# Tuning a nanobody against a Bacillaceae monoacylglycerol lipase

The target, a monoacylglycerol lipase from Bacillaceae: MERYDVIQGAESFYYKGNDIGILVSHGFMGTPQSMEYIGKELAEKGFTVYGLRLTGHGTHYYDIEQTTYQEWKQDFLNGYQRLKQECRHVFILGQSMGGTLTFHTASQGLDLDGVIAINPAMTSIPSMEPYRSRHTPRYLKEEHPDIKDPNVHEITYDKVPVRSMRELLSLMDETKERLSYVTCPALVLTSTVDNVVPPENSAYILNHIQSAEKRQHMLRNSYHVASMDFDKDTIVAQTAQFVQATVAKKKVHERIF

The starting nanobody: QVQLQESGGGLVQAGGSLRLSCTYSGQTANILFIGWFRQAPGKERETVATIDLGTGSAQYADAVKGRFTISRDNAKDTVYLEMNSLKPEDTAVYYCASFILDENFKDSLNWGQGTQVTVSS

Predicted complex (target, then binder):
């Protein structure tokens, strides 16, 4: 399927921990490298953490061009299943398109304890909208990642297949129509300044999911790729608190009732 | 430290009603839920009801469903247990407890002193 080797540093990661598993996903054109700090810090808190690599990502832009969003959905289902084999509790943490896939997976009726999304894409990505119908050029030049901290480097491709942008948009359209099936606890982490995915995408999600517990935390010192930005430790803390509180409430209710 | 104070217990005839109050104070930011528990003489302590302080979601033991209502008033830092259609088997010491998750993710239940409820036939 993939024709090119995984870029050094773009490999998936798995940290074995306790019975609380967190599936961690990067976004469109990204790699597990963008999530490794978050994943490692969560693993140091005791969680089992699987940082998946989405099909076609982290190798060569020819590989992502040959990939459909159905394969990305399958990557999430496979990652969920791997964690469920070892963990009593499973959460999903996704950034950008990884956030889109997080909510899509949560809409499927799985035994999922909760979801966390960082700057999730859902309703629009303004720079990509013209390419819903336009098939030329075949590739666009990748701009610098939207990160406020100038001292970080994200592994990405230098070209974006326009076909792959349409796959992301199709995934967003499908997922948007399924938000009413999302009922698990949800935490959305939203940068106040996001030059790629407008913050209104997060508001739409929060207004359309049917979760009894849903909340938003604003990231005031980060841009789109917040997992590598100045608020990365806030993301770790907010995620860990949400995961632990959700599991603790379930466990104590099982004990006392 | 969280402090809990129960009030509202007393003697009531079967079929009657009582309202218990649990006022909490101190370092309350880490409380996830408040619960009511009861212990009859010679019996183990049992759960009556819980309420999530953030969402207001309540859960009840089967023995009290439809008769008891737990509620919250976050402005007064108080949780209530409204007990209707009381039966002699509801006679117990009723305890309020807070479920706390600390910064190291260690959970605990923190207990009040209890209030006596006696239901005469």
């Amino acid at each position: 399927m993939e024709r090119y080797d995984v870029i050094q540093g773009a490999e998936s990661f798995y940290y074995k921990g306790n019975d609380i598993g967190i599936l961690v996903s990067h976004g469109f054109m990204g790699t597990p490298q963008s999530m490794e700090y978050i994943g490692k810090e969560l693993a140091e808190k005791g969680f089992t953490v699987y940082g998946l690599r989405l099909t076609g990502h982290g190798t060569h832009y020819y590989d992502i061009e040959q990939t459909t969003y159905q394969e990305w959905k399958q990557d999430f289902l496979n990652g969920y299943q791997r964690l469920k084999q070892e963990c009593r509790h499973v959460f999903i943490l996704g950034q950008s398109m990884g956030g889109t896939l997080t909510f899509h997976t949560a809409s499927q009726g799985l035994d999922l304890d909760g979801v966390i999304a960082i700057n999730p894409a859902m309703t629009s990505i303004p720079s990509m909208e013209p390419y819903r119908s336009r098939h030329t050029p075949r590739y666009l030049k990748e701009e610098h990642p939207d990160i406020k901290d100038p001292n970080v480097h994200e592994i990405t491709y230098d070209k974006v297949p326009v076909r792959s942008m349409r796959e992301l948009l199709s995934l967003m359209d499908e997922t948007k129509e399924r938000l009413s099936y999302v009922t698990c606890p949800a935490l959305v982490l939203t940068s106040t300044v996001d030059n790629v995915v407008p913050p209104e995408n997060s508001a739409y999600i929060l207004n359309h999911i049917q979760s009894a517990e849903k909340r938003q935390h604003m990231l005031r010192n980060s841009y789109h790729v917040a997992s590598m930005d100045f608020d990365k430790d806030t993301i770790v803390a907010q995620t860990a608190q949400f995961v632990q509180a959700t599991v603790a409430k379930k466990k104590v209710h099982e004990r006392i009732f | 430290q969280v402090q809990l104070q129960e009030s509202g217990g007393g003697l009531v005839q079967a079929g009657g009603s009582l309202r218990l109050s649990c006022t909490y104070s101190g370092q309350t930011a880490n409380i996830l839920f408040i619960g009511w528990f009861r212990q009859a003489p010679g019996k183990e302590r049992e759960t009556v009801a819980t309420i999530d302080l953030g969402t207001g979601s309540a859960q009840y033991a089967d023995a009290v469903k439809g008769r008891f209502t737990i509620s919250r008033d976050n402005a007064k830092d108080t949780v209530y247990l409204e007990m209707n259609s009381l039966k002699p088997e509801d006679t117990a010491v009723y305890y309020c407890a807070s479920f706390i998750l600390d910064e190291n993710f260690k959970d605990s239940l923190n207990w009040g002193q209890g209030t006596q409820v006696t239901v005469s036939s």

The site centers on a helix at the target's C-terminal end. It runs from A240, Q244, A245 and A248 through K249, V252 and H253 to I256, with F257 just beyond and K45 and E213 nearby. The nanobody meets it with all three CDR loops and part of its framework. Residues are numbered sequentially along each chain, without an antibody numbering scheme.

Every structure and outcome here comes from computer prediction, and none has been measured.

## Design 1: position 54

Mutating G to S at position 54 leaves the ranking about the same. Neither residue at this CDR2 position makes steady contact with the target, so the added hydroxyl has no evident partner. The starting nanobody remains the running best.

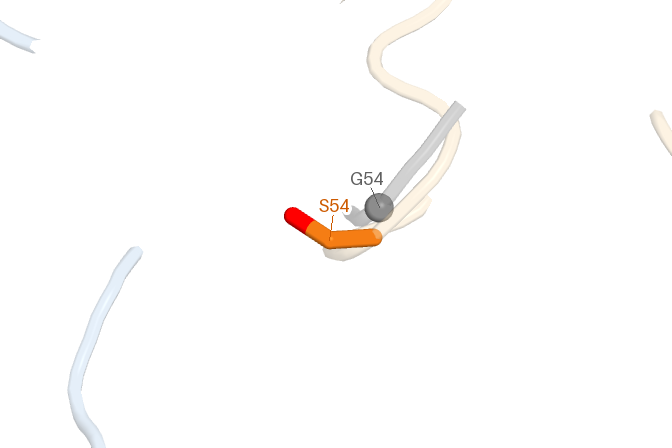
G to S at position 54, with no target residue near enough to draw; close-ups show the old side chain in gray, the new in orange and target residues in blue. Here and below, any dashes link polar atoms that lie close in one sampled model; the text follows the consensus of the predictions, so the two can differ.

## Design 2: position 52

With D to R at position 52, the design ranks far worse. The nanobody's D52, in CDR2, forms a salt bridge with the target's K249, and with arginine there the complex has no reliable predicted arrangement. Placing a long, positive side chain opposite a lysine probably turns attraction into repulsion. D52 stays.

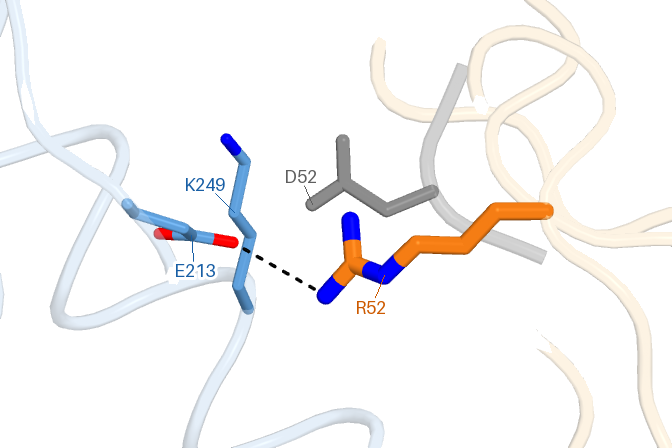
D to R at position 52, with target residues E213 and K249.

## Design 3: positions 33 and 101

Combining F to Y at position 33 with L to V at position 101 scores far below the running best. In CDR1, F33 rests against the target's V252, H253 and I256, while L101 in CDR3 covers Q244, A245 and A248. The variant finds no convincing placement. An added hydroxyl may crowd the first patch, or valine may fall short of the second, but the effects cannot be separated. Both mutations are dropped.

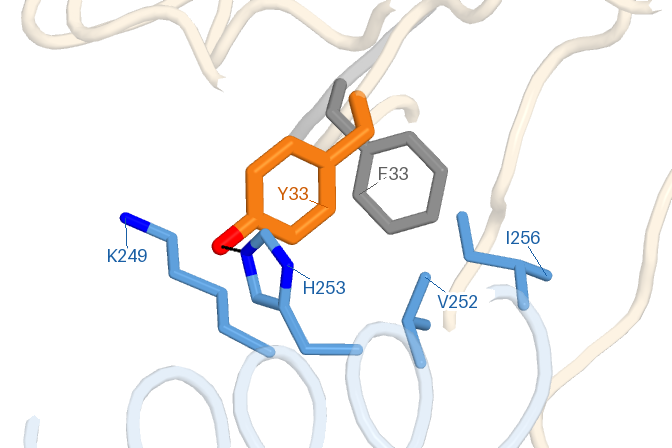
F to Y at position 33, with target residues K249, V252, H253 and I256.

## Design 4: position 99

Changing F to L at position 99 ranks far higher. In CDR3, phenylalanine touched the target's A248 and V252, whereas leucine lies against K249 and V252. The nanobody's D107 now meets A248, and L101 lets go of it. A smaller side chain that is still hydrophobic plausibly lets the loop settle more comfortably on the helix. This becomes the running best.

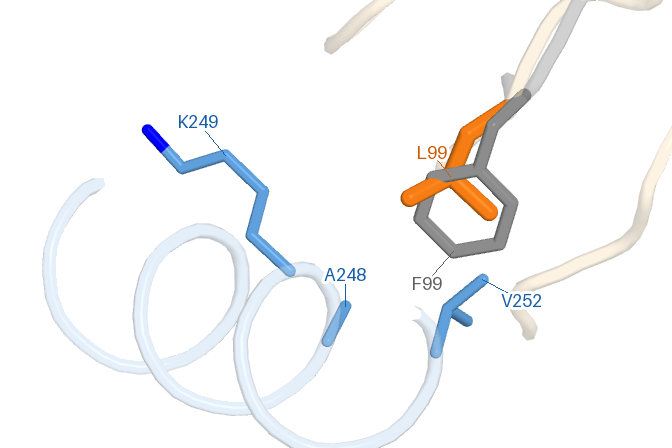
F to L at position 99, with target residues A248, K249 and V252.

## Design 5: position 33

F to R at position 33 ranks far lower. In the running best, the ring nestles among the target's K249, V252, H253 and I256, and with arginine the binder's placement becomes uncertain. Arginine removes a broad hydrophobic face and brings positive charge toward K249, either of which could explain the fall. F33 is kept.

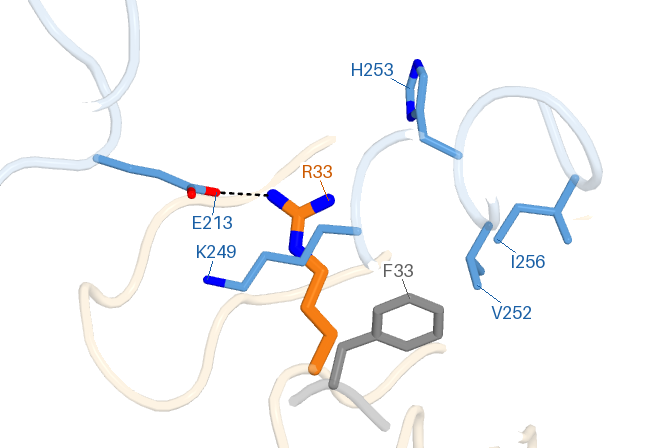
F to R at position 33, with target residues E213, K249, V252, H253 and I256.

## Design 6: position 99

The design with L to V at position 99 scores far below the running best. Valine still touches the target's V252 but no longer reaches K249. Elsewhere, L101 trades Q244 for A248, F105 picks up Q241 and A245, L32 leaves A245, and T50 loses its hydrogen bond to H253. Valine seems too short to hold the interface in the same arrangement, and L99 stays.

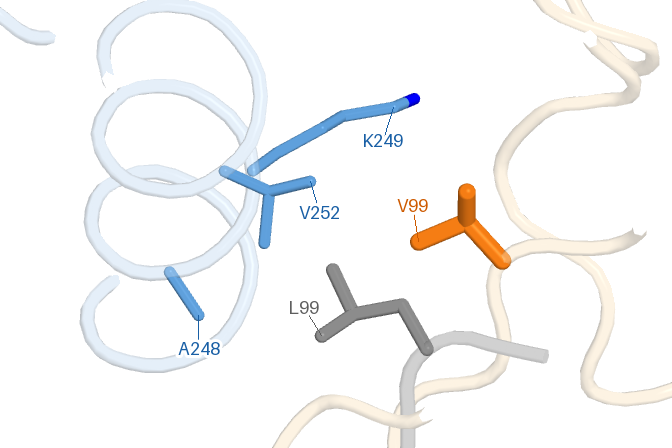
L to V at position 99, with target residues A248, K249 and V252.

## Design 7: position 101

Swapping L to D at position 101 ranks far worse. Leucine covers the target's Q244 and A245, while the aspartate variant has no dependable bound position. A carboxylate pressed against this uncharged stretch would have to shed water with no opposite charge to compensate, a likely reason for the drop. L101 remains.

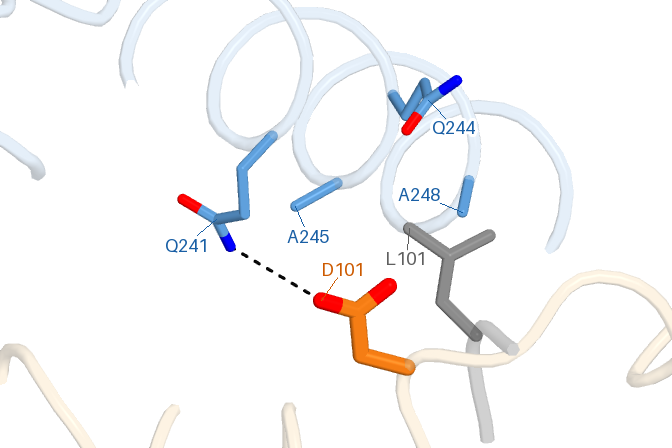
L to D at position 101, with target residues Q241, Q244, A245 and A248.

## Design 8: positions 99 and 109

Together, L to W at position 99 and L to Q at position 109 rank far lower. Tryptophan keeps the target's V252 but exchanges K249 for I256. At the end of CDR3, L109 only grazed R255, and glutamine makes no lasting contact. The nanobody's D107 leaves A248 and forms a salt bridge with R255. The bulky indole may displace the loop, though the glutamine could share the blame. Neither is adopted.

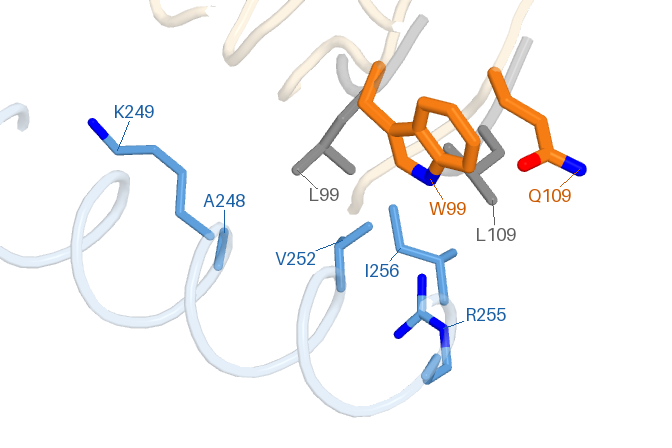
L to W at position 99 and L to Q at position 109, with target residues A248, K249, V252, R255 and I256.

## Design 9: positions 32 and 105

Pairing L to Y at position 32 with F to N at position 105 scores far below the running best. L32 in CDR1 sits against the target's A245 and K249, and F105 in CDR3 against K45 and Q244. The variant cannot be placed with confidence. Tyrosine may be too large, or asparagine too small and polar, and this design cannot tell us which. The running best is unchanged.

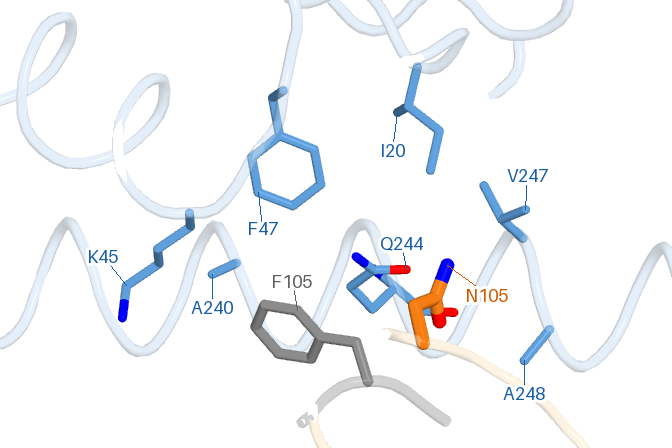
F to N at position 105, with the variant overlaid on the earlier design's pose, among target residues I20, K45, F47, A240, Q244, V247 and A248.

## Design 10: position 50

T to I at position 50 ranks far worse. This CDR2 threonine touches the target's H253 and F257 and hydrogen-bonds to H253. Isoleucine touches both but has no hydroxyl to make the bond, and the nanobody's F33 also loses contact with H253. The histidine appears to need a small polar partner, so extra hydrophobic bulk is a poor trade. T50 stays.

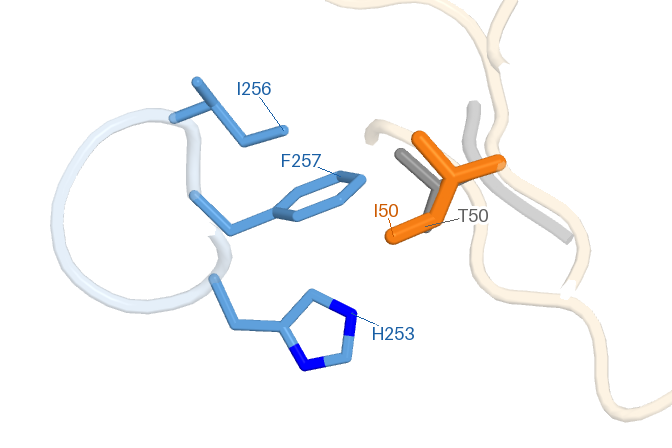
T to I at position 50, with target residues H253, I256 and F257.

## Design 11: position 105

With F to S at position 105, the design ranks lower. The ring's contacts with the target's K45 and Q244 disappear, and serine makes no steady ones of its own. D107 moves off A248 and gains a backbone hydrogen bond with R255. Serine is probably too small to hold this end of the site, and it is not carried forward.

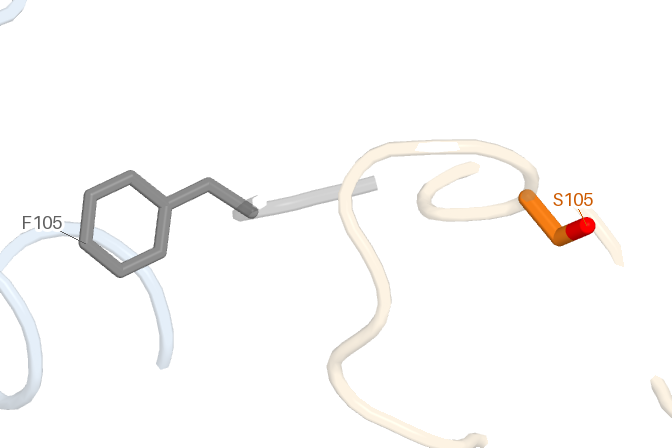
F to S at position 105, with the old binder overlaid on the new pose and no target residue close enough to draw.

## Design 12: positions 56 and 105

G to S at position 56, together with F to L at position 105, scores above the running best. Position 56 in CDR2 has no steady target contact before or after. L105 keeps the target's Q244 and touches A240 in place of K45. Leucine may fit the helix more neatly, but serine could also help by restricting its loop, so neither gets sole credit. Both enter the new running best.

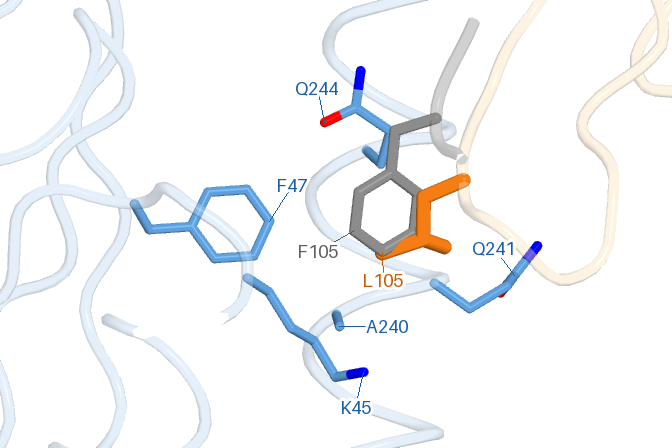
F to L at position 105, with target residues K45, F47, A240, Q241 and Q244.

## Design 13: positions 59 and 109

The combination of Q to F at position 59 and L to W at position 109 ranks far lower. Q59 in CDR2 touches the target's H253 and F257, but phenylalanine retains only H253. L109 skimmed V252 and R255, whereas tryptophan presses on V252 and F257.

In the framework, F37 switches from I256 to F257, and T47 loses both its packing against I256 and its hydrogen bond to that residue's backbone. New contacts from L99 to A248 and L105 to K45 do not compensate. The added rings may pull the target's tail from its seat, and both are discarded.

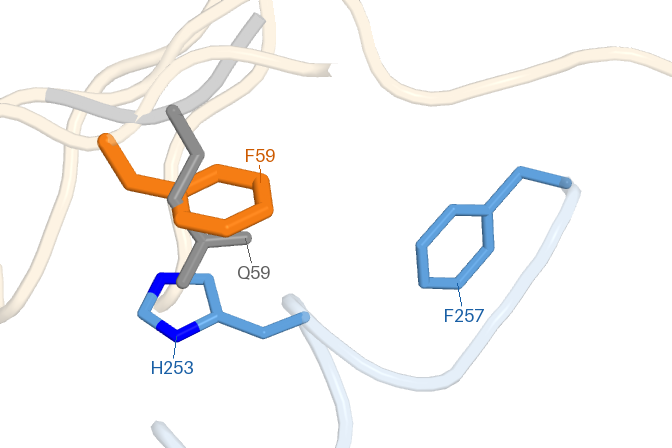
Q to F at position 59, with target residues H253 and F257.

## Design 14: positions 50 and 52

T to E at position 50 with D to G at position 52 ranks far worse. T50 supplied the hydrogen bond to the target's H253 and contact with F257. D52 paired with K249, despite lying near the like-charged E213. No trustworthy bound arrangement emerges for the variant. Glycine gives up the salt bridge and glutamate may be too long for threonine's space, so either could be responsible. Both original residues stay.

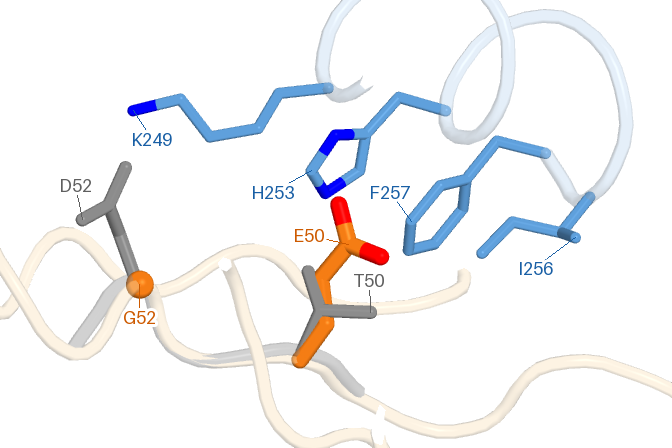
T to E at position 50 and D to G at position 52, with the variant overlaid on the earlier design's pose, beside target residues K249, H253, I256 and F257.

## Design 15: position 99

L to V at position 99, now alongside S56 and L105, scores far below the running best. Valine again keeps the target's V252 and loses K249, this time without the wider reshuffling. That points to its short reach as the problem. Leucine is retained.

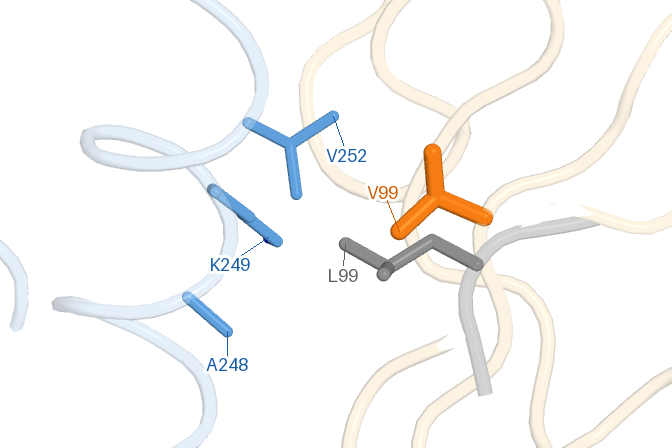
L to V at position 99, with target residues A248, K249 and V252.

## Design 16: position 99

Reverting L to F at position 99 ranks far lower. Phenylalanine keeps the target's K249 and V252 and adds A248, but the nanobody's D107 loses its own contact with A248. The ring touches more of the helix yet apparently crowds the surrounding loop. L99 stays.

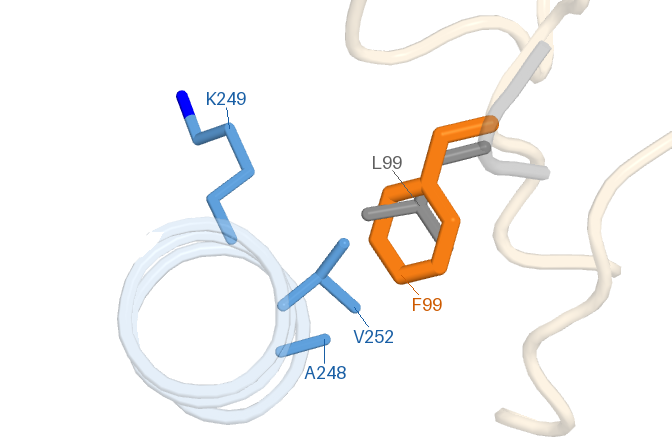
L to F at position 99, with target residues A248, K249 and V252.

## The overall best design

Design 12 is the overall best, ranking far above the start with a confidently predicted interface. It carries G to S at position 56, F to L at position 99 and F to L at position 105.

Its sequence: QVQLQESGGGLVQAGGSLRLSCTYSGQTANILFIGWFRQAPGKERETVATIDLGTSSAQYADAVKGRFTISRDNAKDTVYLEMNSLKPEDTAVYYCASLILDENLKDSLNWGQGTQVTVSS

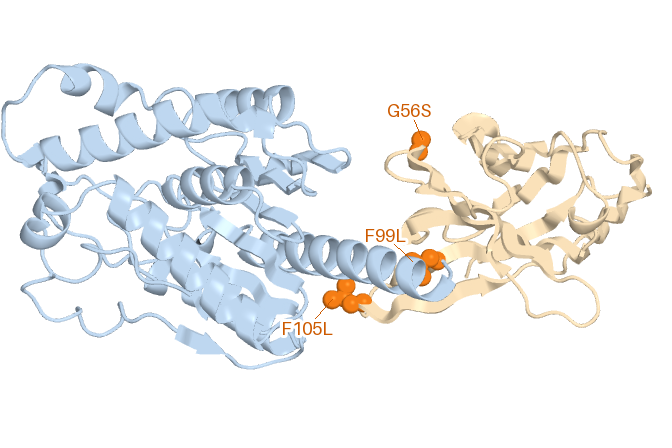
The final complex, with the target in pale blue, the nanobody in pale orange and side chains that differ from the start as orange spheres.

## What this target wants from a binder

The predictions favor medium-sized hydrophobic side chains along the helix. The clearest case is leucine at binder position 99, against the target's K249 and V252, where both valine and phenylalanine rank far lower. L101 covers Q244 and A245, L32 meets A245 and K249, and L105 reaches A240 and Q244, although the evidence for the last two comes from paired mutations. F33 supplies an aromatic face to the stretch from K249 to I256.

They also favor specific polar partners: an acidic residue at position 52 for the target's K249, and threonine's hydroxyl at position 50 for H253. At the target's tail, the favored arrangement has F37 and T47 holding I256, with Q59 against H253 and F257.

The mutations to avoid, by these predictions, put positive charge near K249, charge at position 33 or 101, or a small polar residue at position 105. Added rings at positions 59 and 109 also fare poorly as a pair. Throughout, a side chain that fits its space appears to matter more than one that touches more of the target.